# Nanobody design against a Phenylobacterium ACT domain-containing protein

The target is an ACT domain-containing protein from an unclassified Phenylobacterium.

Target sequence: MADGVLPPAGPARRTFLIEAHPRGDAVLRVLGPFAVQGADIVTIESEQTPARTSIRIEAAGLDAGVAQQLARRLRALPVVIGVGLGWRALA

Starting nanobody, numbered sequentially along the chain: QVQLVESGGGLVQAGGSLRLSCAASGFTVSGALMAWYRQAPGKEREWVAAIQPYDGGTKYADSVKGRFTISRDNAKNTVYLQMNSLKPEDTAVYYCYVLVGGYYWGQGTQVTVSA

A model of the two together, with the target as the first chain:
């Protein structure tokens, strides 16, 4: 049984859970680092409330180190409150 | 299931300090994006502070920088907000927040700062 399977180190589909300030351009600003990386974006979902913008992006073909570096670049954006990486893989 | 339980709110005079606690269950705080938000009467809920998964990097709203500190205790699976130099405008219900595949709120704890 594949219980306890570790996240793959090599290229895989990765989920980025992004919390951002409630700006109308938050999604556009968040997409920049993915474009610079040349990431293969599979899905984008966003929800904006007066308090925050939540963005979920799934990208294919990223090894673990590249995904972590991308998450660090996202966290450095002023519009971004924080980023979770790989959390959805457990669900 | 994900649960967040805030405590530590109360009445304090301006210039005073409080420490809020958020006890978490159903996930490990060190692997999650944890944050504090607050909502003053008649205002929208607003972000206060966040602590990033794993590396523990912190970010703060401009209105609280230098006065508030977010931290976590991984052994107790708990996140804290240390609030110093409190002002009447810090009066609000403070909410613990987590992003772990979905987003979840605690019930909130009231902080009242009297002049």
């Amino acid at each position: 049984m594949a219980d306890g399977v570790l996240p793959p180190a090599g290229p895989a589909r990765r989920t980025f859970l992004i919390e951002a300030h409630p700006r109308g351009d938050a999604v556009l600003r968040v997409l920049g680092p993915f474009a610079v990386q040349g990431a293969d974006i599979v899905t984008i979902e966003s929800e904006q409330t007066p308090a925050r913008t939540s963005i979920r992006i799934e990208a294919a073909g990223l090894d673990a180190g590249v995904a972590q570096q991308l998450a660090r670049r996202l966290r450095a954006l002023p519009v971004v409150i924080g980023v979770g990486l790989g959390w959805r893989a457990l669900a | 299931q994900v649960q967040l339980v805030e405590s530590g709110g109360g009445l304090v005079q301006a210039g005073g300090s409080l420490r809020l606690s958020c006890a978490a269950s159903g996930f490990t705080v060190s692997g999650a994006l944890m944050a504090w938000y607050r909502q003053a009467p008649g205002k929208e809920r607003e972000w206060v502070a966040a602590i990033q998964p794993y590396d523990g990097g912190t970010k703060y709203a401009d209105s609280v920088k230098g006065r508030f500190t977010i931290s976590r205790d991984n052994a107790k699976n708990t996140v804290y907000l240390q609030m110093n130099s409190l002002k009447p405008e810090d009066t609000a219900v403070y909410y613990c927040y987590v992003l772990v595949g979905g987003y979840y709120w605690g019930q909130g704890t009231q902080v009242t700062v009297s002049a």

Every structure and binding effect described here is computed, and none has been measured.

## CDR1 and CDR3 around the target's Glu19

Q: Leu33, in the nanobody's CDR1, rests against the target's Glu19 and Gly82. With the starting design as the reference, what does the mutation p.Leu33Phe do?

A: Predicted affinity decreases sharply, and the candidate cannot be placed reliably on the target. An aromatic ring is probably too bulky for this space.

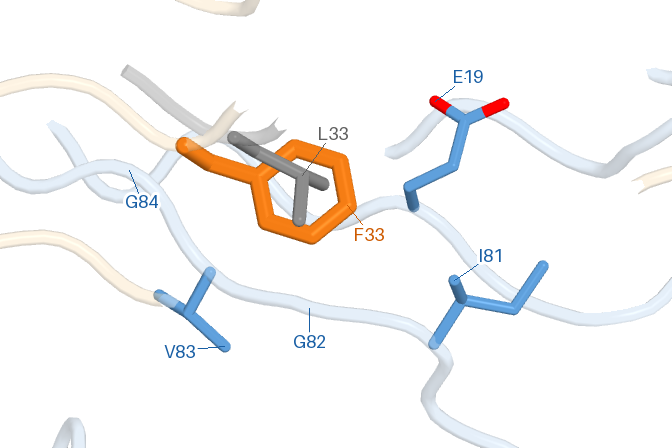
Close-up of p.Leu33Phe near target Glu19 and Gly82, with the old side chain gray, the new one orange and target residues blue. Here and below, any dashes link polar atoms that lie close in one sampled model; only those that persist from model to model count as bonds in the text.

Q: What about p.Leu33Ile at that same spot, together with p.Val100Thr in CDR3, where the valine only grazes the target's Leu17?

A: Predicted affinity increases, and this candidate becomes the reference. Ile33 keeps the leucine's contacts and adds target Val83, while Thr100 stays marginal. The nanobody's Leu99 and Tyr103 also settle against target Glu19 and Glu47, respectively. Isoleucine's shape may fit better, but neither mutation can be credited alone.

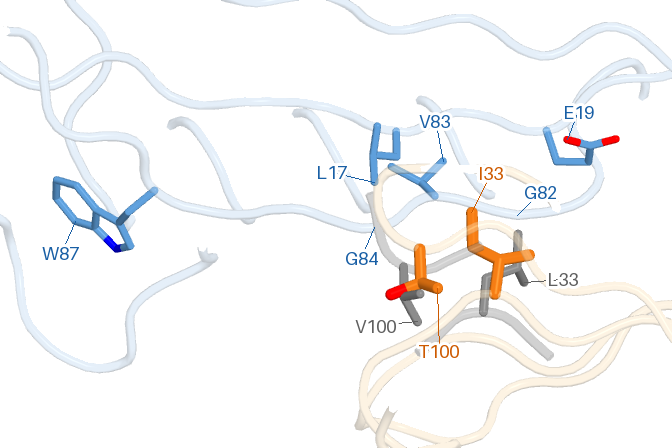
The mutations p.Leu33Ile and p.Val100Thr, with target Leu17, Glu19, Gly82 and Val83.

Q: The nanobody's Tyr97, in CDR3, hydrogen-bonds to target Glu19 and Ser54 and lies against Glu19 and Arg52. How does p.Tyr97Phe fare?

A: It decreases predicted affinity. The ring keeps its packing, but the hydrogen bonds vanish with the hydroxyl, which suggests that this polar patch rewards a polar tip.

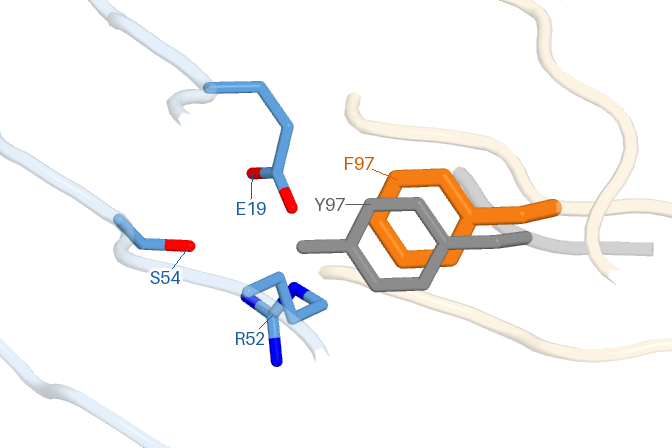
The mutation p.Tyr97Phe beside target Glu19, Arg52 and Ser54.

Q: And if p.Tyr97Pro replaces that tyrosine, ring and hydroxyl together?

A: The decrease in predicted affinity is large. Pro97 makes no lasting contact with the target. Losing the ring's packing as well as the hydrogen bonds probably explains the greater cost, and proline may also distort the backbone.

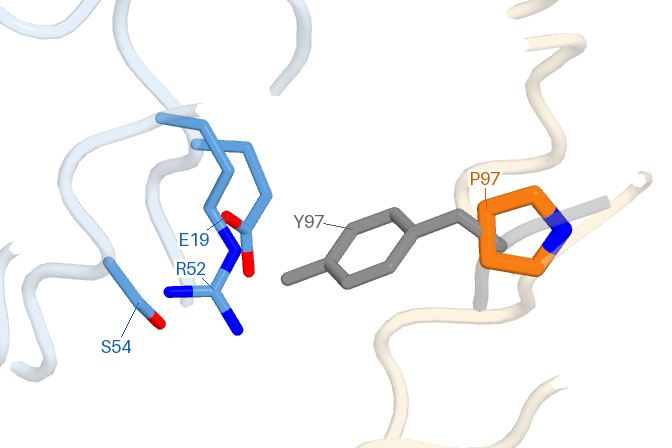
The mutation p.Tyr97Pro beside target Glu19, Arg52 and Ser54.

Q: The nanobody's Ile33 touches target Glu19, Gly82 and Val83, while its Gly57, in CDR2, has no regular partner. What follows from p.Ile33Phe with p.Gly57Ser?

A: Predicted affinity decreases steeply, and no dependable binding arrangement emerges. Phenylalanine at 33 has the same effect alone in the starting design, so it is the likely cause. The serine's share is unknown.

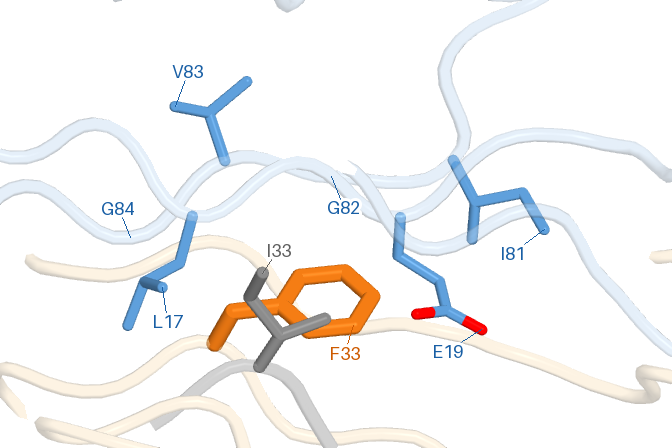
The mutation p.Ile33Phe, with target Glu19, Gly82 and Val83.

## CDR2 by the target's Ile81, and CDR3 by its Leu17

Q: Gln52, in the nanobody's CDR2, leans on target Arg75 and hydrogen-bonds to the backbone of Ile81 and Val83. What is the effect of p.Gln52Glu?

A: A large decrease in predicted affinity. Glu52 forms a salt bridge with target Arg75, touches Gly82 and keeps the Val83 bond, but loses the bond to Ile81. The nanobody's Asp55 gives up its own bridge to Arg75, and its Lys59 lets go of target Leu77. The new charge seems merely to displace an existing pair, while sacrificing the amide's ability to donate a hydrogen bond.

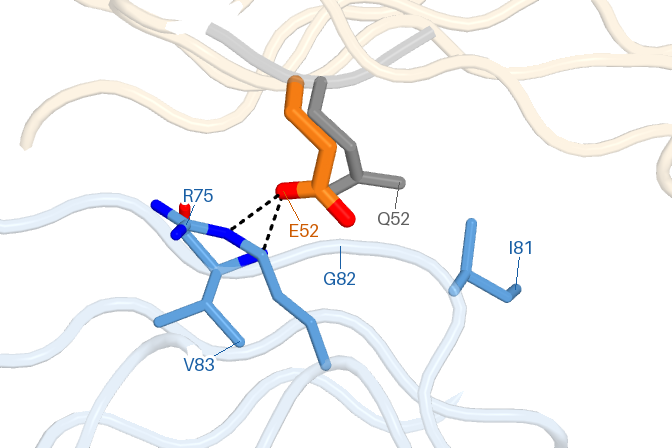
The mutation p.Gln52Glu among target Arg75, Ile81, Gly82 and Val83.

Q: Gly101, in the nanobody's CDR3, hardly reaches target Leu17. What happens with p.Gly101Ile?

A: Predicted affinity decreases. Ile101 still only brushes Leu17, so the contacts do not explain the loss. A side chain that branches next to the backbone may sit awkwardly in this loop.

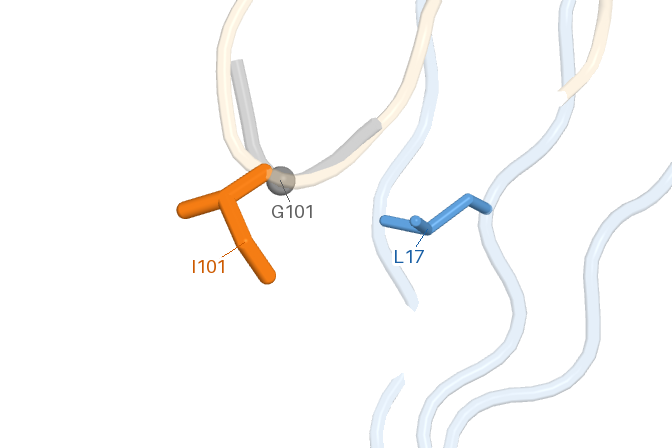
The mutation p.Gly101Ile near target Leu17.

Q: How does p.Gln52Asn, which shortens the amide that bonds to the backbone of target Ile81 and Val83, compare with the reference?

A: Predicted affinity decreases greatly. Asn52 still meets Arg75 and bonds to Val83, but the Ile81 bond is missing, as with glutamate. The position appears to need both the amide and glutamine's reach.

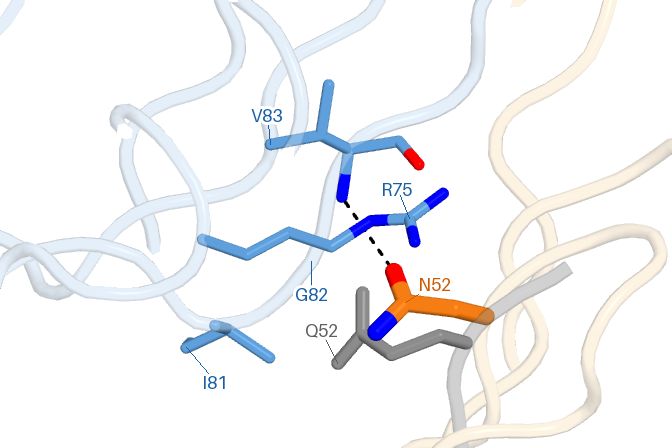
The mutation p.Gln52Asn among target Arg75, Ile81 and Val83.

Q: Ala50, in the nanobody's CDR2, makes faint contact with target Ile81. What does p.Ala50Ile bring?

A: It brings a steep decrease in predicted affinity, and the position of the nanobody becomes uncertain. There is probably little room here for more than a methyl group.

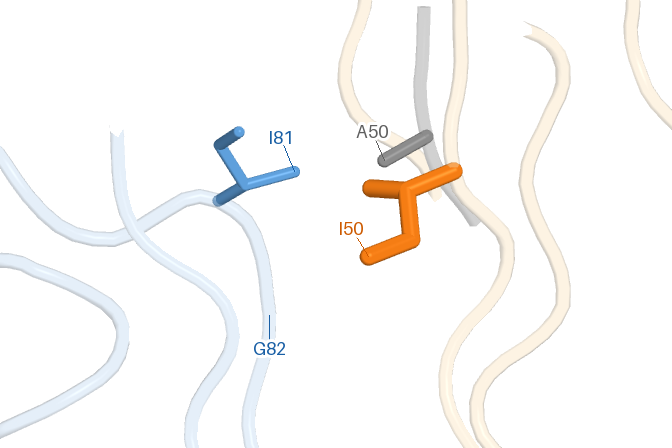
The mutation p.Ala50Ile next to target Ile81 and Gly82.

## CDR3 along the target's Leu17 to Glu19

Q: The nanobody's Leu99 lies across target Leu17 and Glu19. What comes of p.Leu99Arg?

A: Predicted affinity increases, making this candidate the reference. Arg99 keeps the packing and adds a salt bridge to Glu19. Arginine plausibly suits the spot because its long stem can cover a hydrophobic residue while its tip pairs with the neighboring acid. The gain comes even though the nanobody's Tyr37 loses target Glu19 and Arg52, and its Lys59 no longer rests on Ile81.

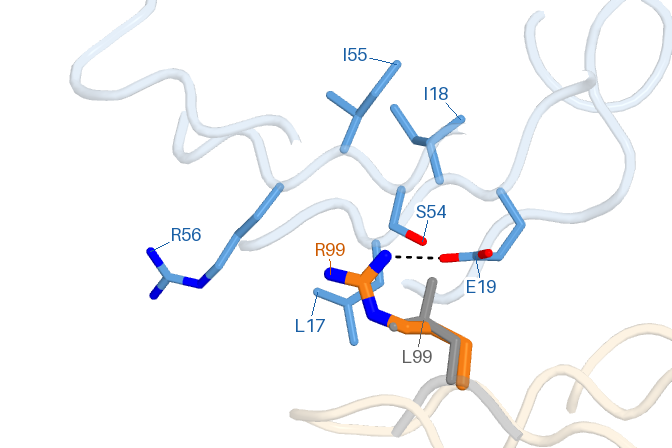
The mutation p.Leu99Arg, with target Leu17, Ile18 and Glu19.

Q: Pro53, in the nanobody's CDR2, sits against target Val83, and Arg99 now pairs with target Glu19. How does a candidate with p.Pro53Val and p.Arg99Gln do?

A: Its predicted affinity decreases markedly. Val53 has no stable contact, and Gln99 offers Glu19 a hydrogen bond in place of the salt bridge. The nanobody shifts, picking up some packing elsewhere, but its Gln52 loses the bond to target Ile81 and its Tyr103 the bond to target Glu47. The lost charge, a less rigid CDR2 or both could be responsible.

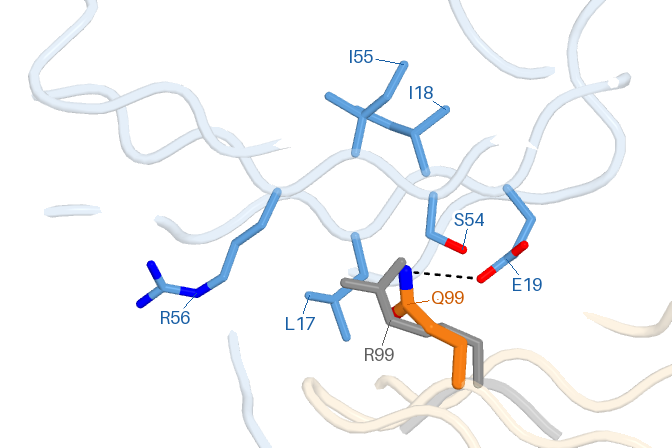
The mutation p.Arg99Gln, with target Leu17 and Glu19.

Q: The nanobody's Gly101 is still only at the fringe of target Leu17. What does p.Gly101Leu do?

A: Predicted affinity increases, and the reference moves to this candidate. Leu101 makes real hydrophobic contact with Leu17, and the nanobody's Arg99 gains a hydrogen bond to the backbone of target Ile18. Leucine branches farther out than isoleucine, which may let it reach Leu17 without crowding the loop. The comparison is imperfect, since the isoleucine candidate has no Arg99.

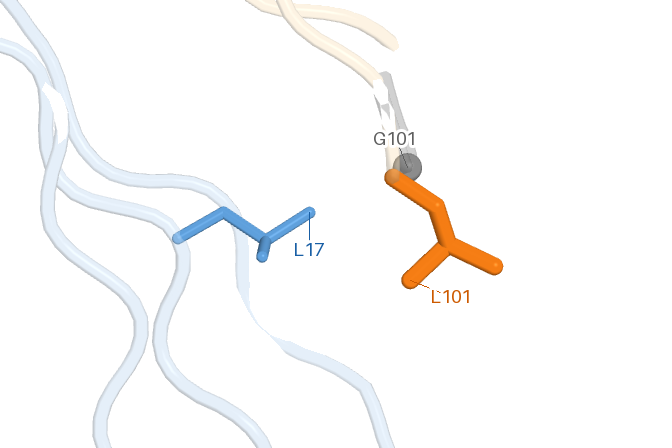
The mutation p.Gly101Leu near target Leu17.

Q: In this reference, the nanobody's Arg99 covers target Leu17, forms a salt bridge with Glu19 and hydrogen-bonds to the backbone of Ile18 and Ile55. What results from p.Arg99Leu?

A: Predicted affinity decreases by a wide margin. Leu99 retains the packing but none of the polar bonds. The nanobody's Tyr37 recovers its contacts with target Glu19 and Arg52, which evidently does not compensate. Much of arginine's value therefore seems to lie in its charged tip.

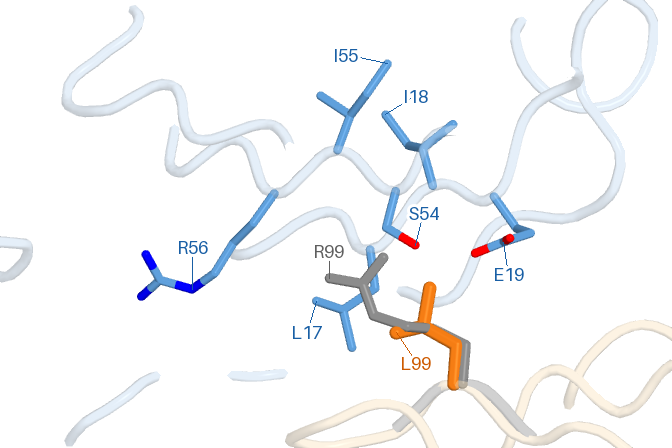
The mutation p.Arg99Leu, with target Leu17, Ile18, Glu19 and Ile55.

## CDR2 and CDR3 across the target's strands and Arg75

Q: The nanobody's Gln52 bonds to the backbone of target Ile81 and Val83, and its Leu101 touches target Leu17. What happens when p.Gln52Leu is combined with p.Leu101Ile?

A: There is a large decrease in predicted affinity, with no trustworthy placement of the candidate. Leucine's side chain cannot make the glutamine's hydrogen bonds, and isoleucine at 101 is unfavorable in an earlier candidate, so either could contribute.

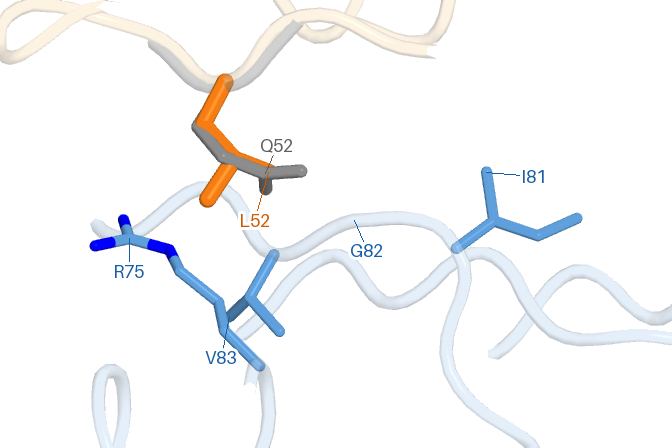
The mutation p.Gln52Leu near target Arg75, Ile81 and Val83, laid onto the reference's pose.

Q: Asp55, in the nanobody's CDR2, forms a salt bridge with target Arg75. How does p.Asp55Trp turn out?

A: Predicted affinity decreases sharply, and how the chains meet is left unresolved. Exchanging a small acid for a large neutral ring removes the charge pair and may crowd the target's helix.

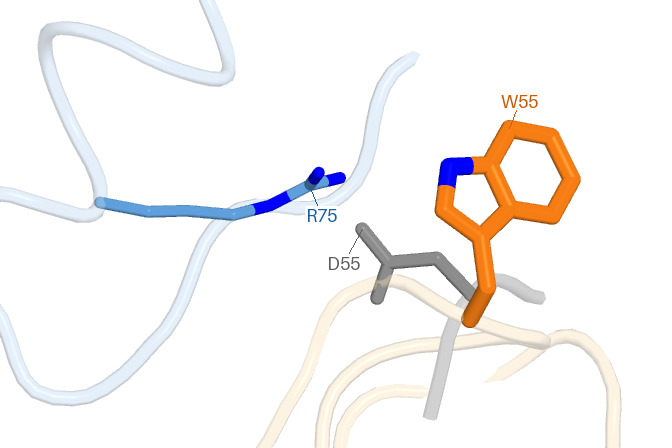
The mutation p.Asp55Trp near target Arg75, laid onto the reference's pose.

Q: The nanobody's Gln52 bonds to the target's backbone at Ile81 and Val83, and its Tyr97 to target Glu19 and Ser54. What do p.Gln52Ile and p.Tyr97Asp do together?

A: They decrease predicted affinity greatly and leave no credible model of the complex. Isoleucine lacks the amide, while aspartate removes the ring and would put a negative charge near Glu19. Their separate costs cannot be told apart.

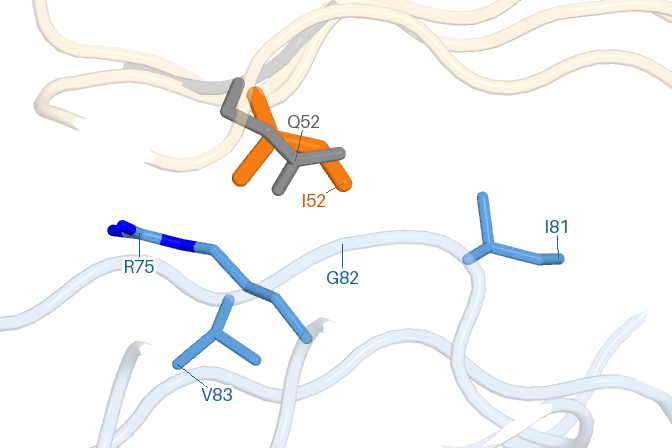
The mutation p.Gln52Ile near target Arg75, Ile81 and Val83, laid onto the reference's pose.

Q: By now the nanobody's Ala50 sits against target Ile81. What is the effect of p.Ala50Leu?

A: Predicted affinity decreases. Leu50 reaches both Ile81 and Gly82, but the nanobody's Ile33 trades target Gly82 for Leu17, and its Lys59 gains contact with Ile81 while losing the bond to Leu77. The extra bulk seems to push its neighbors aside, though leucine appears easier to accommodate than isoleucine.

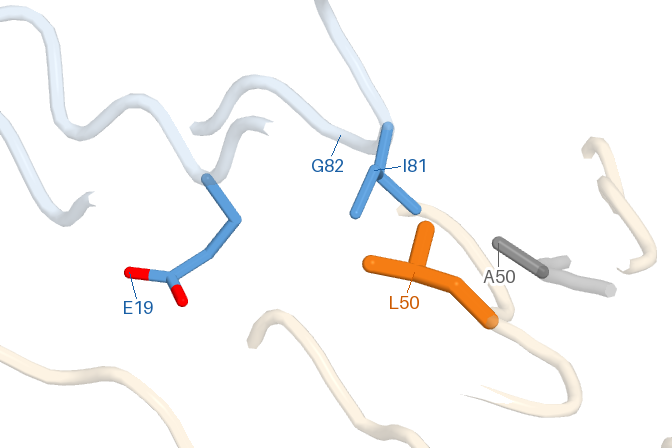
The mutation p.Ala50Leu, with target Glu19, Ile81 and Gly82.

Q: The nanobody's Arg99 pairs with target Glu19 and bonds to the backbone of Ile18 and Ile55. How does p.Arg99Tyr compare?

A: Predicted affinity decreases substantially. Tyr99 spreads over target Leu17, Ile18, Glu19, Ser54 and Ile55 and keeps the Ile55 hydrogen bond, but the salt bridge and the Ile18 bond are gone. Broader packing apparently cannot replace them.

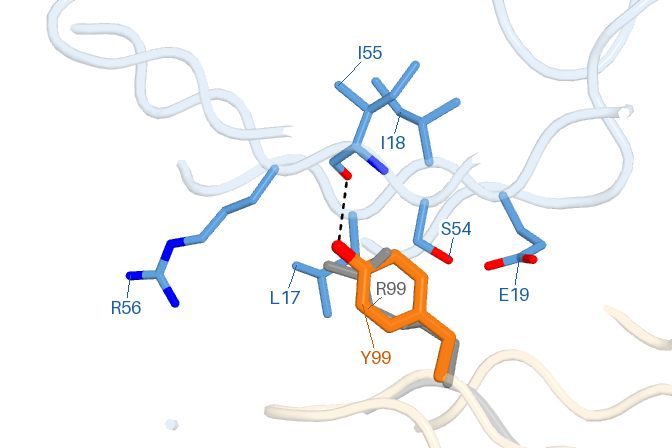
The mutation p.Arg99Tyr, with target Leu17, Ile18, Glu19, Ser54 and Ile55.

Q: In the nanobody's CDR2, Lys59 hydrogen-bonds to the backbone of target Arg75, Leu77 and Val80, and Gln52 to that of Ile81 and Val83. What follows from p.Gln52Phe with p.Lys59Gln?

A: The decrease in predicted affinity is large, and no convincing arrangement is found. Phenylalanine cannot supply the amide's bonds, and glutamine lacks the positive charge that probably suits backbone carbonyls at the end of the target's helix. Neither mutation is tested alone.

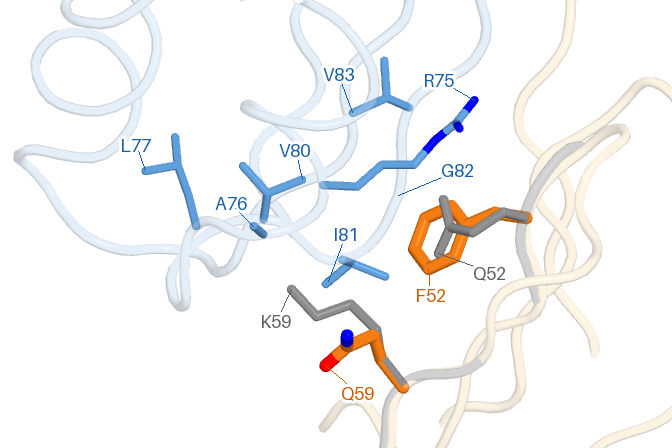
The mutations p.Gln52Phe and p.Lys59Gln near target Arg75, Leu77, Val80, Ile81 and Val83, laid onto the reference's pose.

## The interface as a whole

The best design carries p.Leu33Ile, p.Leu99Arg, p.Val100Thr and p.Gly101Leu. Its predicted affinity is far higher than that of the starting nanobody, and its interface is modelled with confidence.

Final sequence: QVQLVESGGGLVQAGGSLRLSCAASGFTVSGAIMAWYRQAPGKEREWVAAIQPYDGGTKYADSVKGRFTISRDNAKNTVYLQMNSLKPEDTAVYYCYVRTLGYYWGQGTQVTVSA

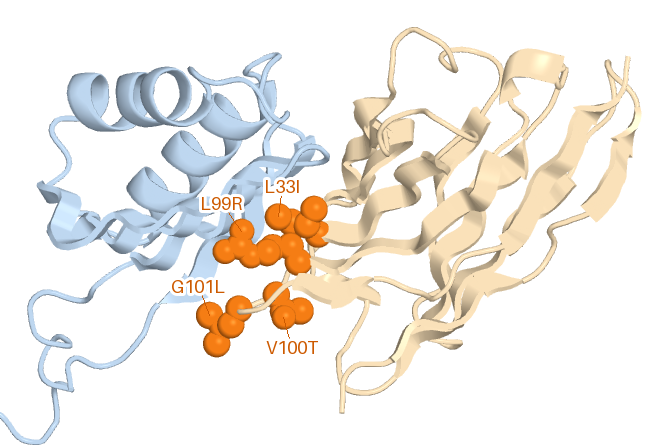
The whole final complex, with the target pale blue, the nanobody pale orange and side chains that differ from the start as orange spheres.

Around the target's Glu19, the predictions favor side chains that combine packing with a polar tip: arginine at nanobody position 99 for the salt bridge and backbone bonds, and tyrosine at 97 for its ring and hydroxyl. They favor leucine at 101 against target Leu17, and an aliphatic residue such as isoleucine at 33.

Along the target's stretch from Arg75 to Val83, they favor keeping the nanobody's Gln52 for its backbone hydrogen bonds, Asp55 opposite Arg75, and a small alanine at 50. Lys59 and Pro53 also look worth keeping, though each is changed only alongside another mutation. Trp47, Tyr37, Arg45 and Tyr103 complete the nanobody's modelled contact surface but are untested.

The predictions weigh against added bulk at nanobody positions 33, 50 and 55, isoleucine at 101, a neutral residue at 99, loss of the hydroxyl at 97 and every replacement tried for Gln52. On this target, extra contact tends not to pay when it costs a well-placed hydrogen bond or salt bridge.